Q: The target is an ArsR/SmtB family metalloregulator, a transcription factor from Pseudomonadota. Its site is largely helical, with oily and aromatic side chains set among polar and charged ones. How does a 63-residue minibinder cover the former without stranding the latter away from water?

The target is: MNASDKLTELADMFHLMGDPTRLSILFACLDRARAVGELAVETGASASLVSHHLRLLRAARIVRAERRGRQIFYCAADAHIRDVLRDMVAHAGEPQVTVHDNSRPPAKPRRTRRKDVA

The starting binder is: SPERVRARKKAEVLLSALLEFKGALQIPINKAGGAEKEYKQASMRVANRLEREVRALIEDLKQ

Folding the sequences together gives this model.
């Protein structure tokens, strides 16, 4: 897919996300799959309204449904959609400096409880 | 060139959609929790950066 086609895909995706309720539902299920009832609680919308927006997002292939037992859960449609949205968040922390010996894991400090070590 | 004009028009459509998306990020939700607020704030920062890049692309394609 060339750069011009990607501009069109991004425009369509952002246009669909231009509804604040639809956007909140998308973000609530971006990192993990969620059932309609859980999304309704998290967004403050009715279950029927959440189901309506999920149908729109599913038809546009932004989210997908998966059945887990007796419940249906919704999440990002594929890794591409998740990666695009997560890359947006990751790039907010520019500059992205990468050391070329990336084969080693990042340094692993114990954590930041150090303020009480004094 | 005709290719540059077409690309510029597509970038302008993307800019319009980005501005609409930014507007949606600012509208409060009845039960916006901590994680959703963090995602909205991070998304706004990324959207602002992307907006600057798209605007620069549009200007470059005018030449």
């Amino acid at each position: 897919m060339n750069a011009s086609d990607k501009l069109t895909e991004l425009a369509d995706m952002f246009h669909l996300m231009g509804d604040p309720t639809r956007l909140s539902i998308l973000f609530a299920c971006l990192d993990r799959a969620r059932a309609v009832g859980e999304l309704a609680v998290e967004t403050g919308a009715s279950a029927s309204l959440v189901s309506h927006h999920l149908r729109l997002l599913r038809a546009a292939r932004i989210v997908r449904a998966e059945r887990r037992g007796r419940q249906i859960f919704y999440c990002a449609a594929d890794a591409h959609i998740r990666d695009v949205l997560r890359d947006m968040v990751a790039h907010a922390g520019e500059p992205q400096v990468t050391v070329h010996d990336n084969s080693r894991p990042p340094a692993k400090p114990r954590r930041t409880r150090r303020k009480d070590v004094a | 060139s005709p290719e540059r004009v077409r690309a510029r028009k597509k970038a302008e459509v993307l800019l319009s959609a980005l501005l609409e998306f930014k507007g949606a990020l600012q509208i409060p939700i009845n039960k916006a929790g901590g994680a959703e607020k963090e995602y909205k704030q991070a998304s706004m920062r990324v959207a602002n950066r992307l907006e600057r890049e798209v605007r620069a692309l549009i200007e470059d394609l005018k030449q």

A: Comparing side-chain swaps along the binder's two helices is a way to find out. Every structure and outcome here comes from a computer prediction of the interface, with nothing measured.

Q: What does P28L do in the binder's first helix?

A: It brings a large predicted gain and becomes the working design. The starting binder has no reliable placement on the target, whereas L28 rests against target L23, S24 and F27. Leucine probably suits this mostly oily patch, and removing proline may also steady the helix.

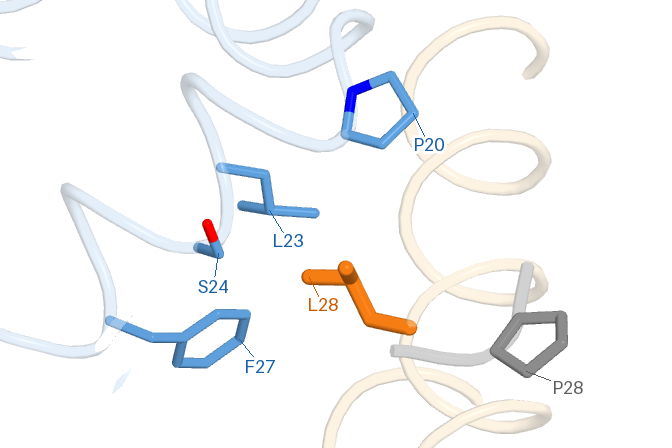
P28L is shown with target P20, L23, S24 and F27, the old binder overlaid on the new pose, with the old side chain gray, the new orange and target residues blue. Dashes in these pictures mark polar contacts in a single prediction; only those that persist from model to model count as bonds in the text.

Q: And A24S, a turn earlier?

A: That design scores far below the working design. Alanine lies against target G18, D19 and P20. Serine hydrogen-bonds to the G18 backbone, but the D19 contact goes and the binder shifts. This close fit seems to accommodate a hydroxyl poorly, even with a bonding partner.

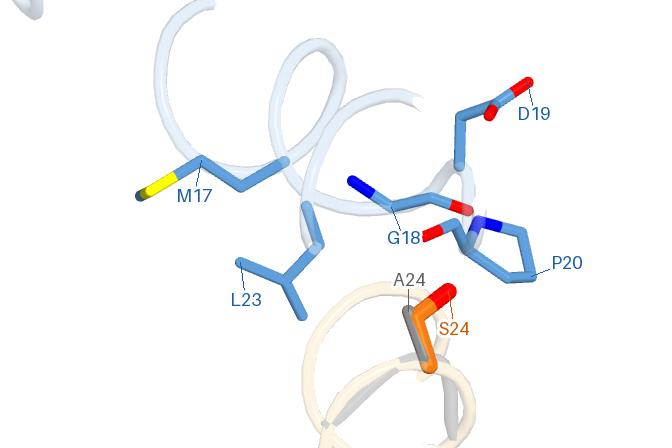
A24S is overlaid beside target M17, G18, D19, P20 and L23.

Q: What about L14W?

A: It is predicted to bind much more weakly. Leucine nestles against target L10, A11 and F14, while tryptophan leaves the binder without a dependable pose. Its double ring is probably too bulky.

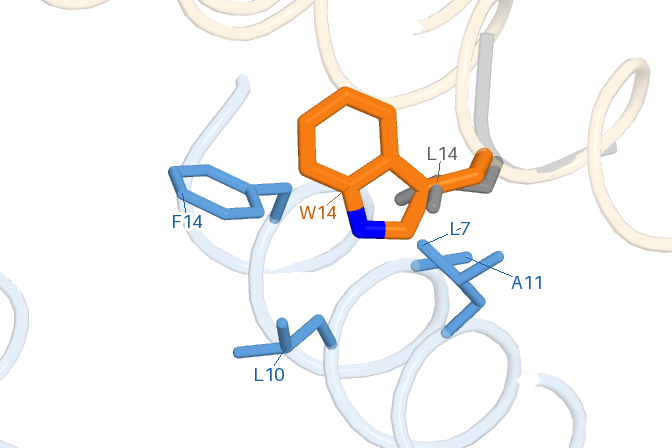
L14W appears with target L7, L10, A11 and F14.

Q: How does V46G fare in the second helix?

A: It gives a predicted gain and is carried forward. Valine presses on target M88, which glycine only grazes. Meanwhile binder R45 reaches target A92, and binder R49 meets target H91 and hydrogen-bonds to its backbone. Less bulk may let this helix settle more comfortably.

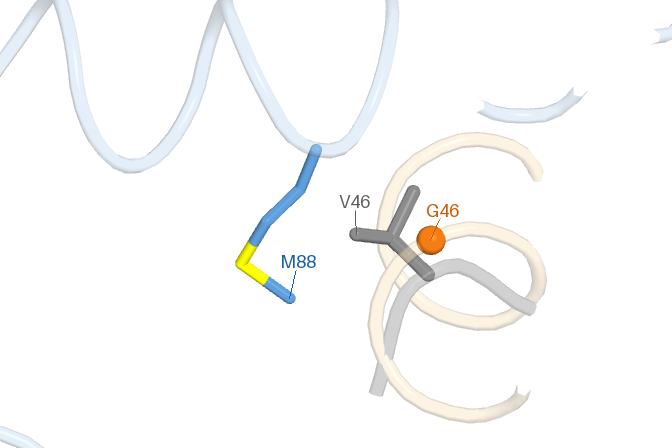
V46G is shown beside target M88.

Q: Does R6I change anything?

A: The prediction is about level, so arginine stays. R6, early in the first helix, has no lasting target contact, and isoleucine merely brushes target S4. Binder R49 loses its hydrogen bond, suggesting that bond is dispensable.

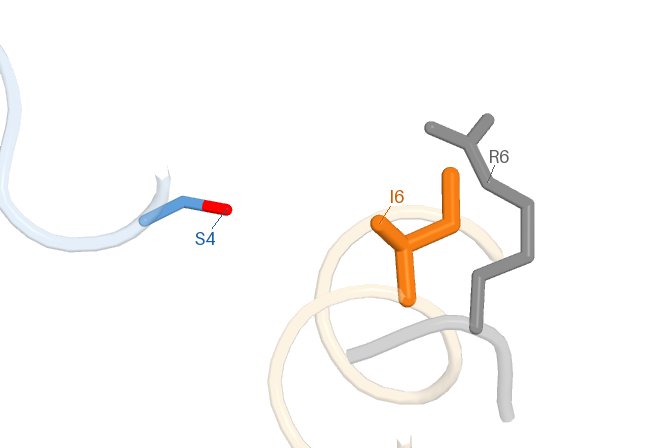
R6I is drawn with target S4.

Q: What happens with R45A?

A: It scores alongside the working design and is not kept. Alanine gives up arginine's contact with target A92, which apparently contributes little.

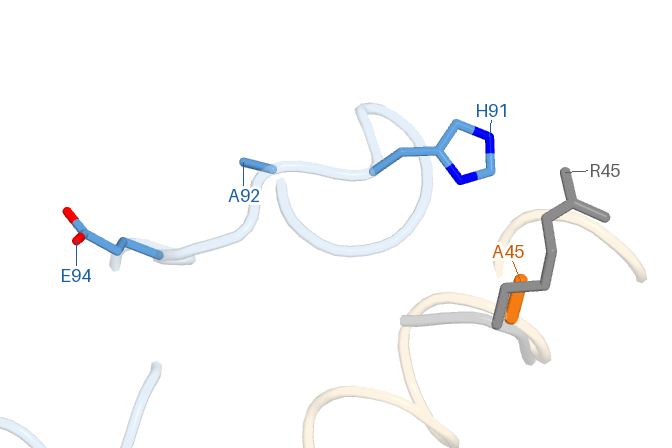
R45A appears near target H91, A92 and E94.

Q: And F21V, in the first helix?

A: The predicted loss is large. Phenylalanine spans target F14, M17, L23 and M88, while valine reaches only F14 and M17. Binder R45's contact and R49's hydrogen bond also go. The ring probably fills a broad hydrophobic hollow that valine is too short to cover.

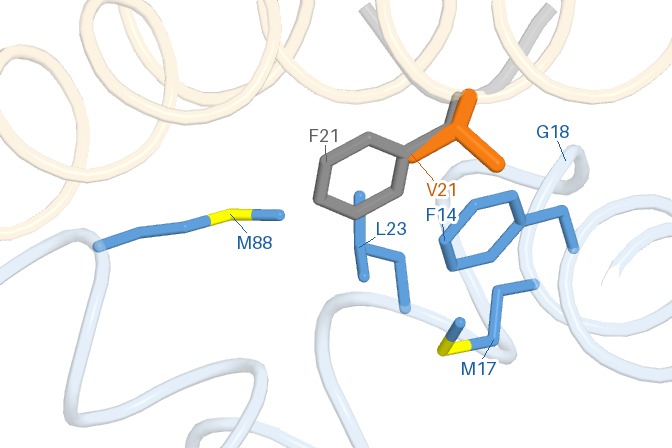
F21V is shown among target F14, M17, G18, L23 and M88.

Q: What does E38Q do?

A: Predicted binding is essentially unchanged. Neither side chain keeps contact with the target from this second-helix position, so the charge seems unimportant.

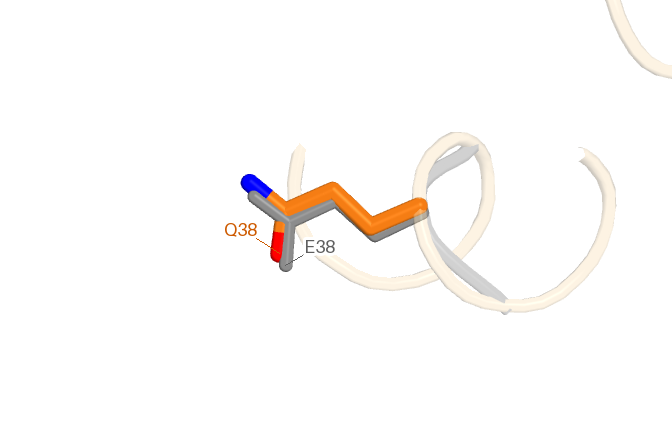
E38Q is overlaid, with no target residue close enough to draw.

Q: And E38D at the same position?

A: It also scores about level, and E38 remains. The shorter acid finds no steady partner either. Binder R45's contact and R49's hydrogen bond disappear without evident cost.

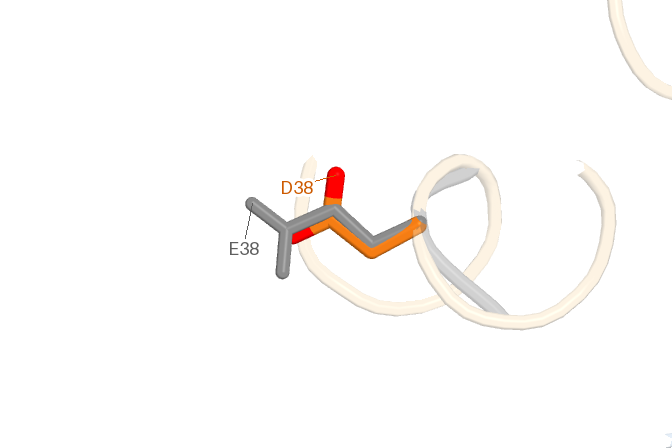
E38D is overlaid, with no target residue within drawing range.

Q: How about reversing a first-helix charge with K10E?

A: There is no clear predicted gain or loss, so lysine stays. Both residues hydrogen-bond to target S4 and lie against S4 and L7. Lysine's salt bridge to target D5 goes, as does binder R45's contact. Exposed salt bridges often add little because water competes for the charges, which may apply here.

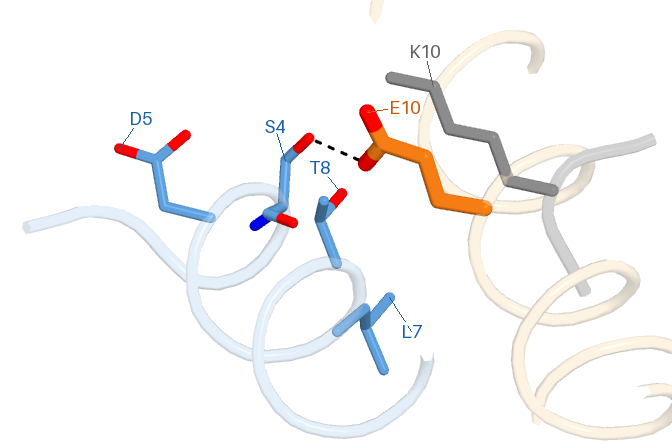
K10E appears with target S4, D5, L7 and T8.

Q: What comes of A17L?

A: This design is predicted to bind more weakly. Either residue meets target A11, F14 and H15, but with leucine, binder E20 loses its hydrogen bond to H15. The added bulk may crowd the first helix against the target, and the lost bond could be just a symptom.

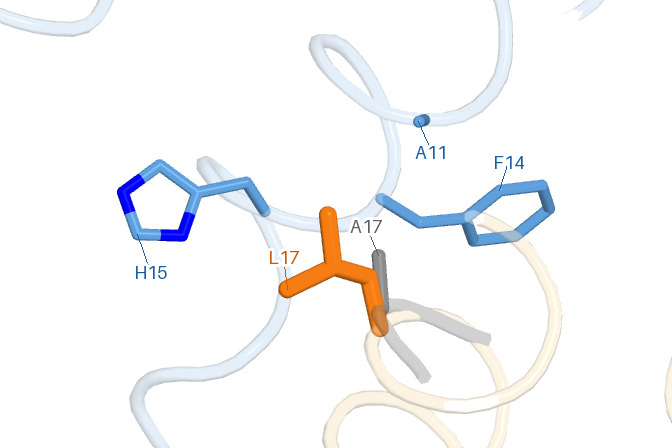
A17L is drawn against target A11, F14 and H15.

Q: And L50M, in the second helix?

A: It scores about the same and is set aside. Methionine keeps leucine's contact with target F14 and adds M88, while binder F21 gains target L85. However, binder L28, Y39 and R45 lose target P20, V89 and A92, respectively. The changes may offset each other.

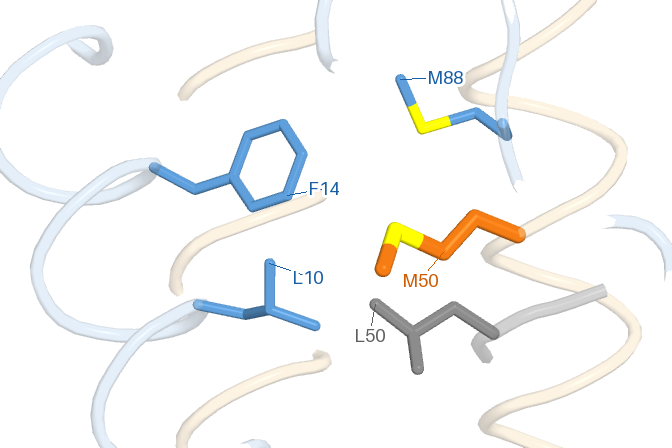
L50M is shown with target L10, F14 and M88.

Q: What does A35G do?

A: The prediction hardly moves, and alanine is retained. Neither residue holds a target contact from this part of the second helix.

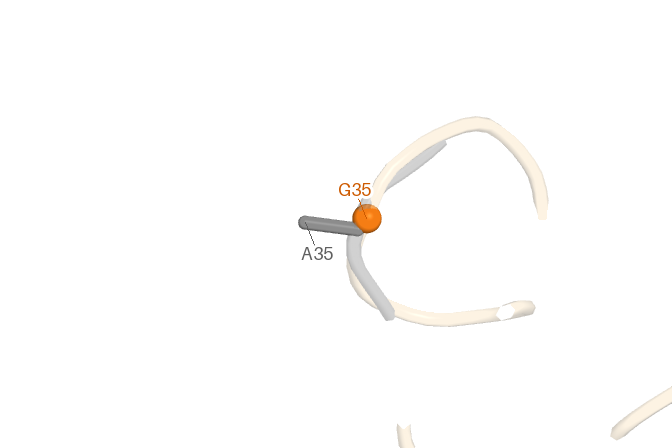
A35G is overlaid, with no target residue near enough to show.

Q: How does L57R compare?

A: It is predicted to bind about as tightly, so the working design stands. Leucine, late in the second helix, touches target L7, while arginine has no stable partner. That hydrophobic contact looks peripheral.

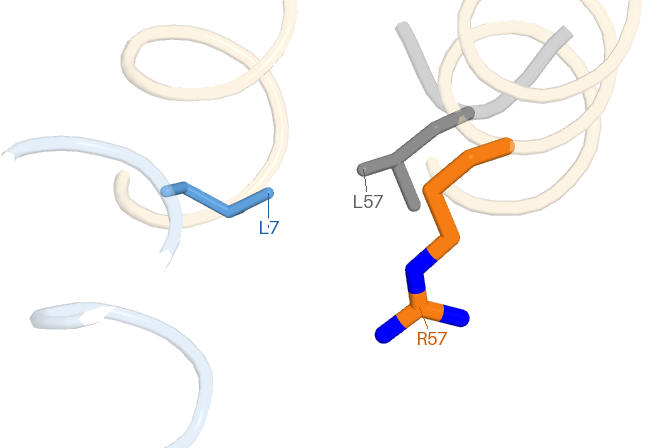
L57R appears beside target L7.

Q: What about L28W?

A: It scores far below the working design. Leucine here fits against target P20, L23, S24 and F27, and tryptophan yields no trustworthy placement. With proline also faring poorly, the position seems to need a moderately sized hydrophobic residue that suits a helix.

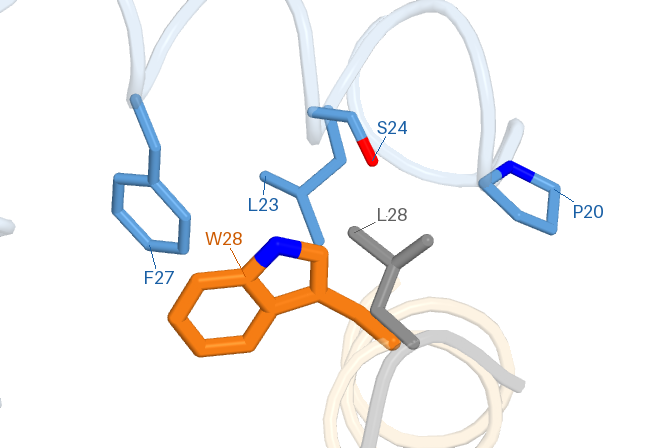
L28W is drawn with target P20, L23, S24 and F27.

Q: And A42V, in the second helix?

A: Predicted binding stays similar, and the swap is dropped. Alanine sits against target V89, whereas valine only skims R86 and V89. Binder F21 gains target L85 as binder Y39 and R45 lose target V89 and A92, so contacts shuffle without apparent benefit.

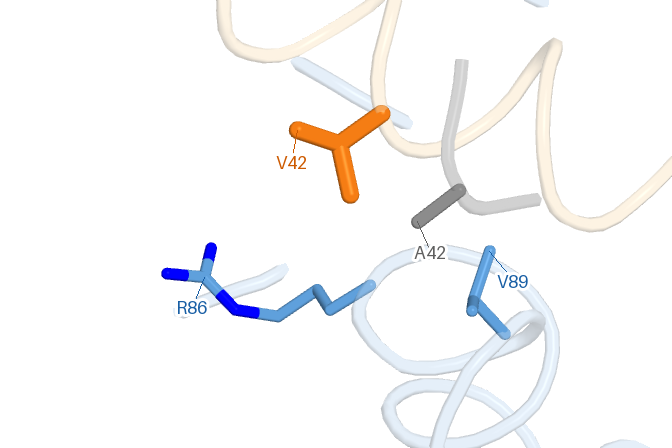
A42V is shown near target R86 and V89.

Q: What does S43V do next door?

A: It is predicted to bind more tightly and joins the working design. Serine lightly touches target M88 and V89, and valine adds an equally light touch on L85. A nonpolar side chain may suit these oily neighbours better, though such faint contacts do not fully explain the gain.

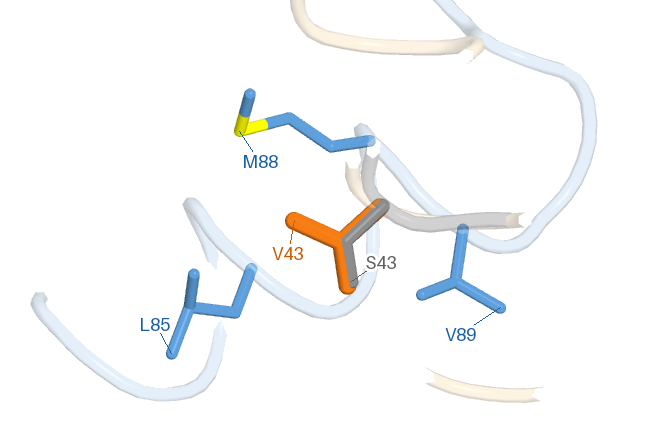
S43V is overlaid beside target L85, M88 and V89.

Q: How does E20D fare in the first helix?

A: It scores level with the new working design, which keeps glutamate. The shorter aspartate loses the hydrogen bond to target H15 and just grazes G18. This suggests that losing the bond does not by itself explain A17L.

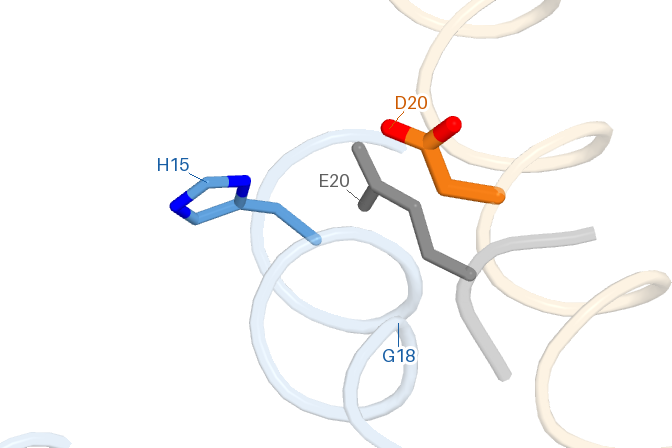
E20D appears with target H15 and G18.

Q: And A11I on the binder?

A: It makes little predicted difference and is not adopted. Both residues scarcely reach target L7. Binder K10 stops resting against target S4 and L7, and binder L57 loses L7 too, again suggesting a forgiving edge.

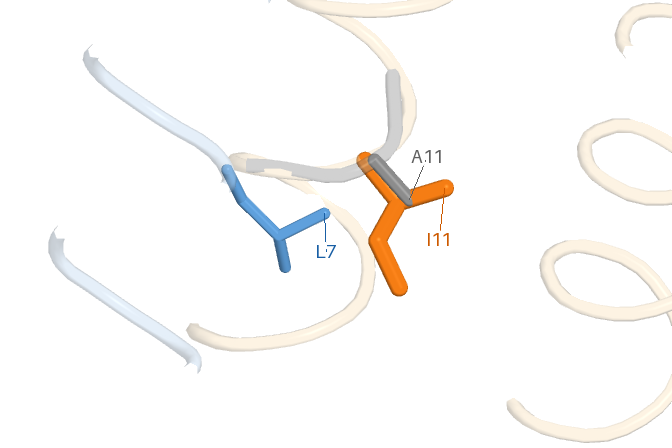
A11I is drawn beside target L7.

Q: Which design comes out best overall?

A: P28L+V46G+S43V, which scores far above the start and has a confidently predicted interface. Its sequence is: SPERVRARKKAEVLLSALLEFKGALQILINKAGGAEKEYKQAVMRGANRLEREVRALIEDLKQ

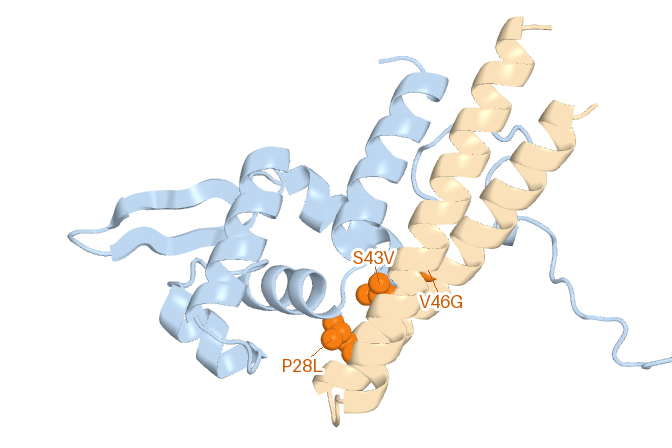
The whole final complex shows the target in pale blue and the binder in pale orange, with P28L+V46G+S43V as orange spheres.

Q: So what does this target want from a binder?

A: The predictions favor a closely fitted hydrophobic face on the first helix. Binder L14 meets target L10, A11 and F14, the ring of binder F21 covers target F14, M17 and L23, and binder L28 fills the patch around target L23 and F27. Between them, small alanines are preferred at binder positions 17 and 24. On the second helix, glycine scores above valine at 46, and valine above serine at 43.

They argue against tryptophan at 14 or 28, proline at 28, shrinking 21 to valine, leucine at 17 and serine at 24. The charged and peripheral positions tested are more tolerant, so modelled binding seems to depend more on side-chain fit along the hydrophobic face than on any single hydrogen bond or salt bridge.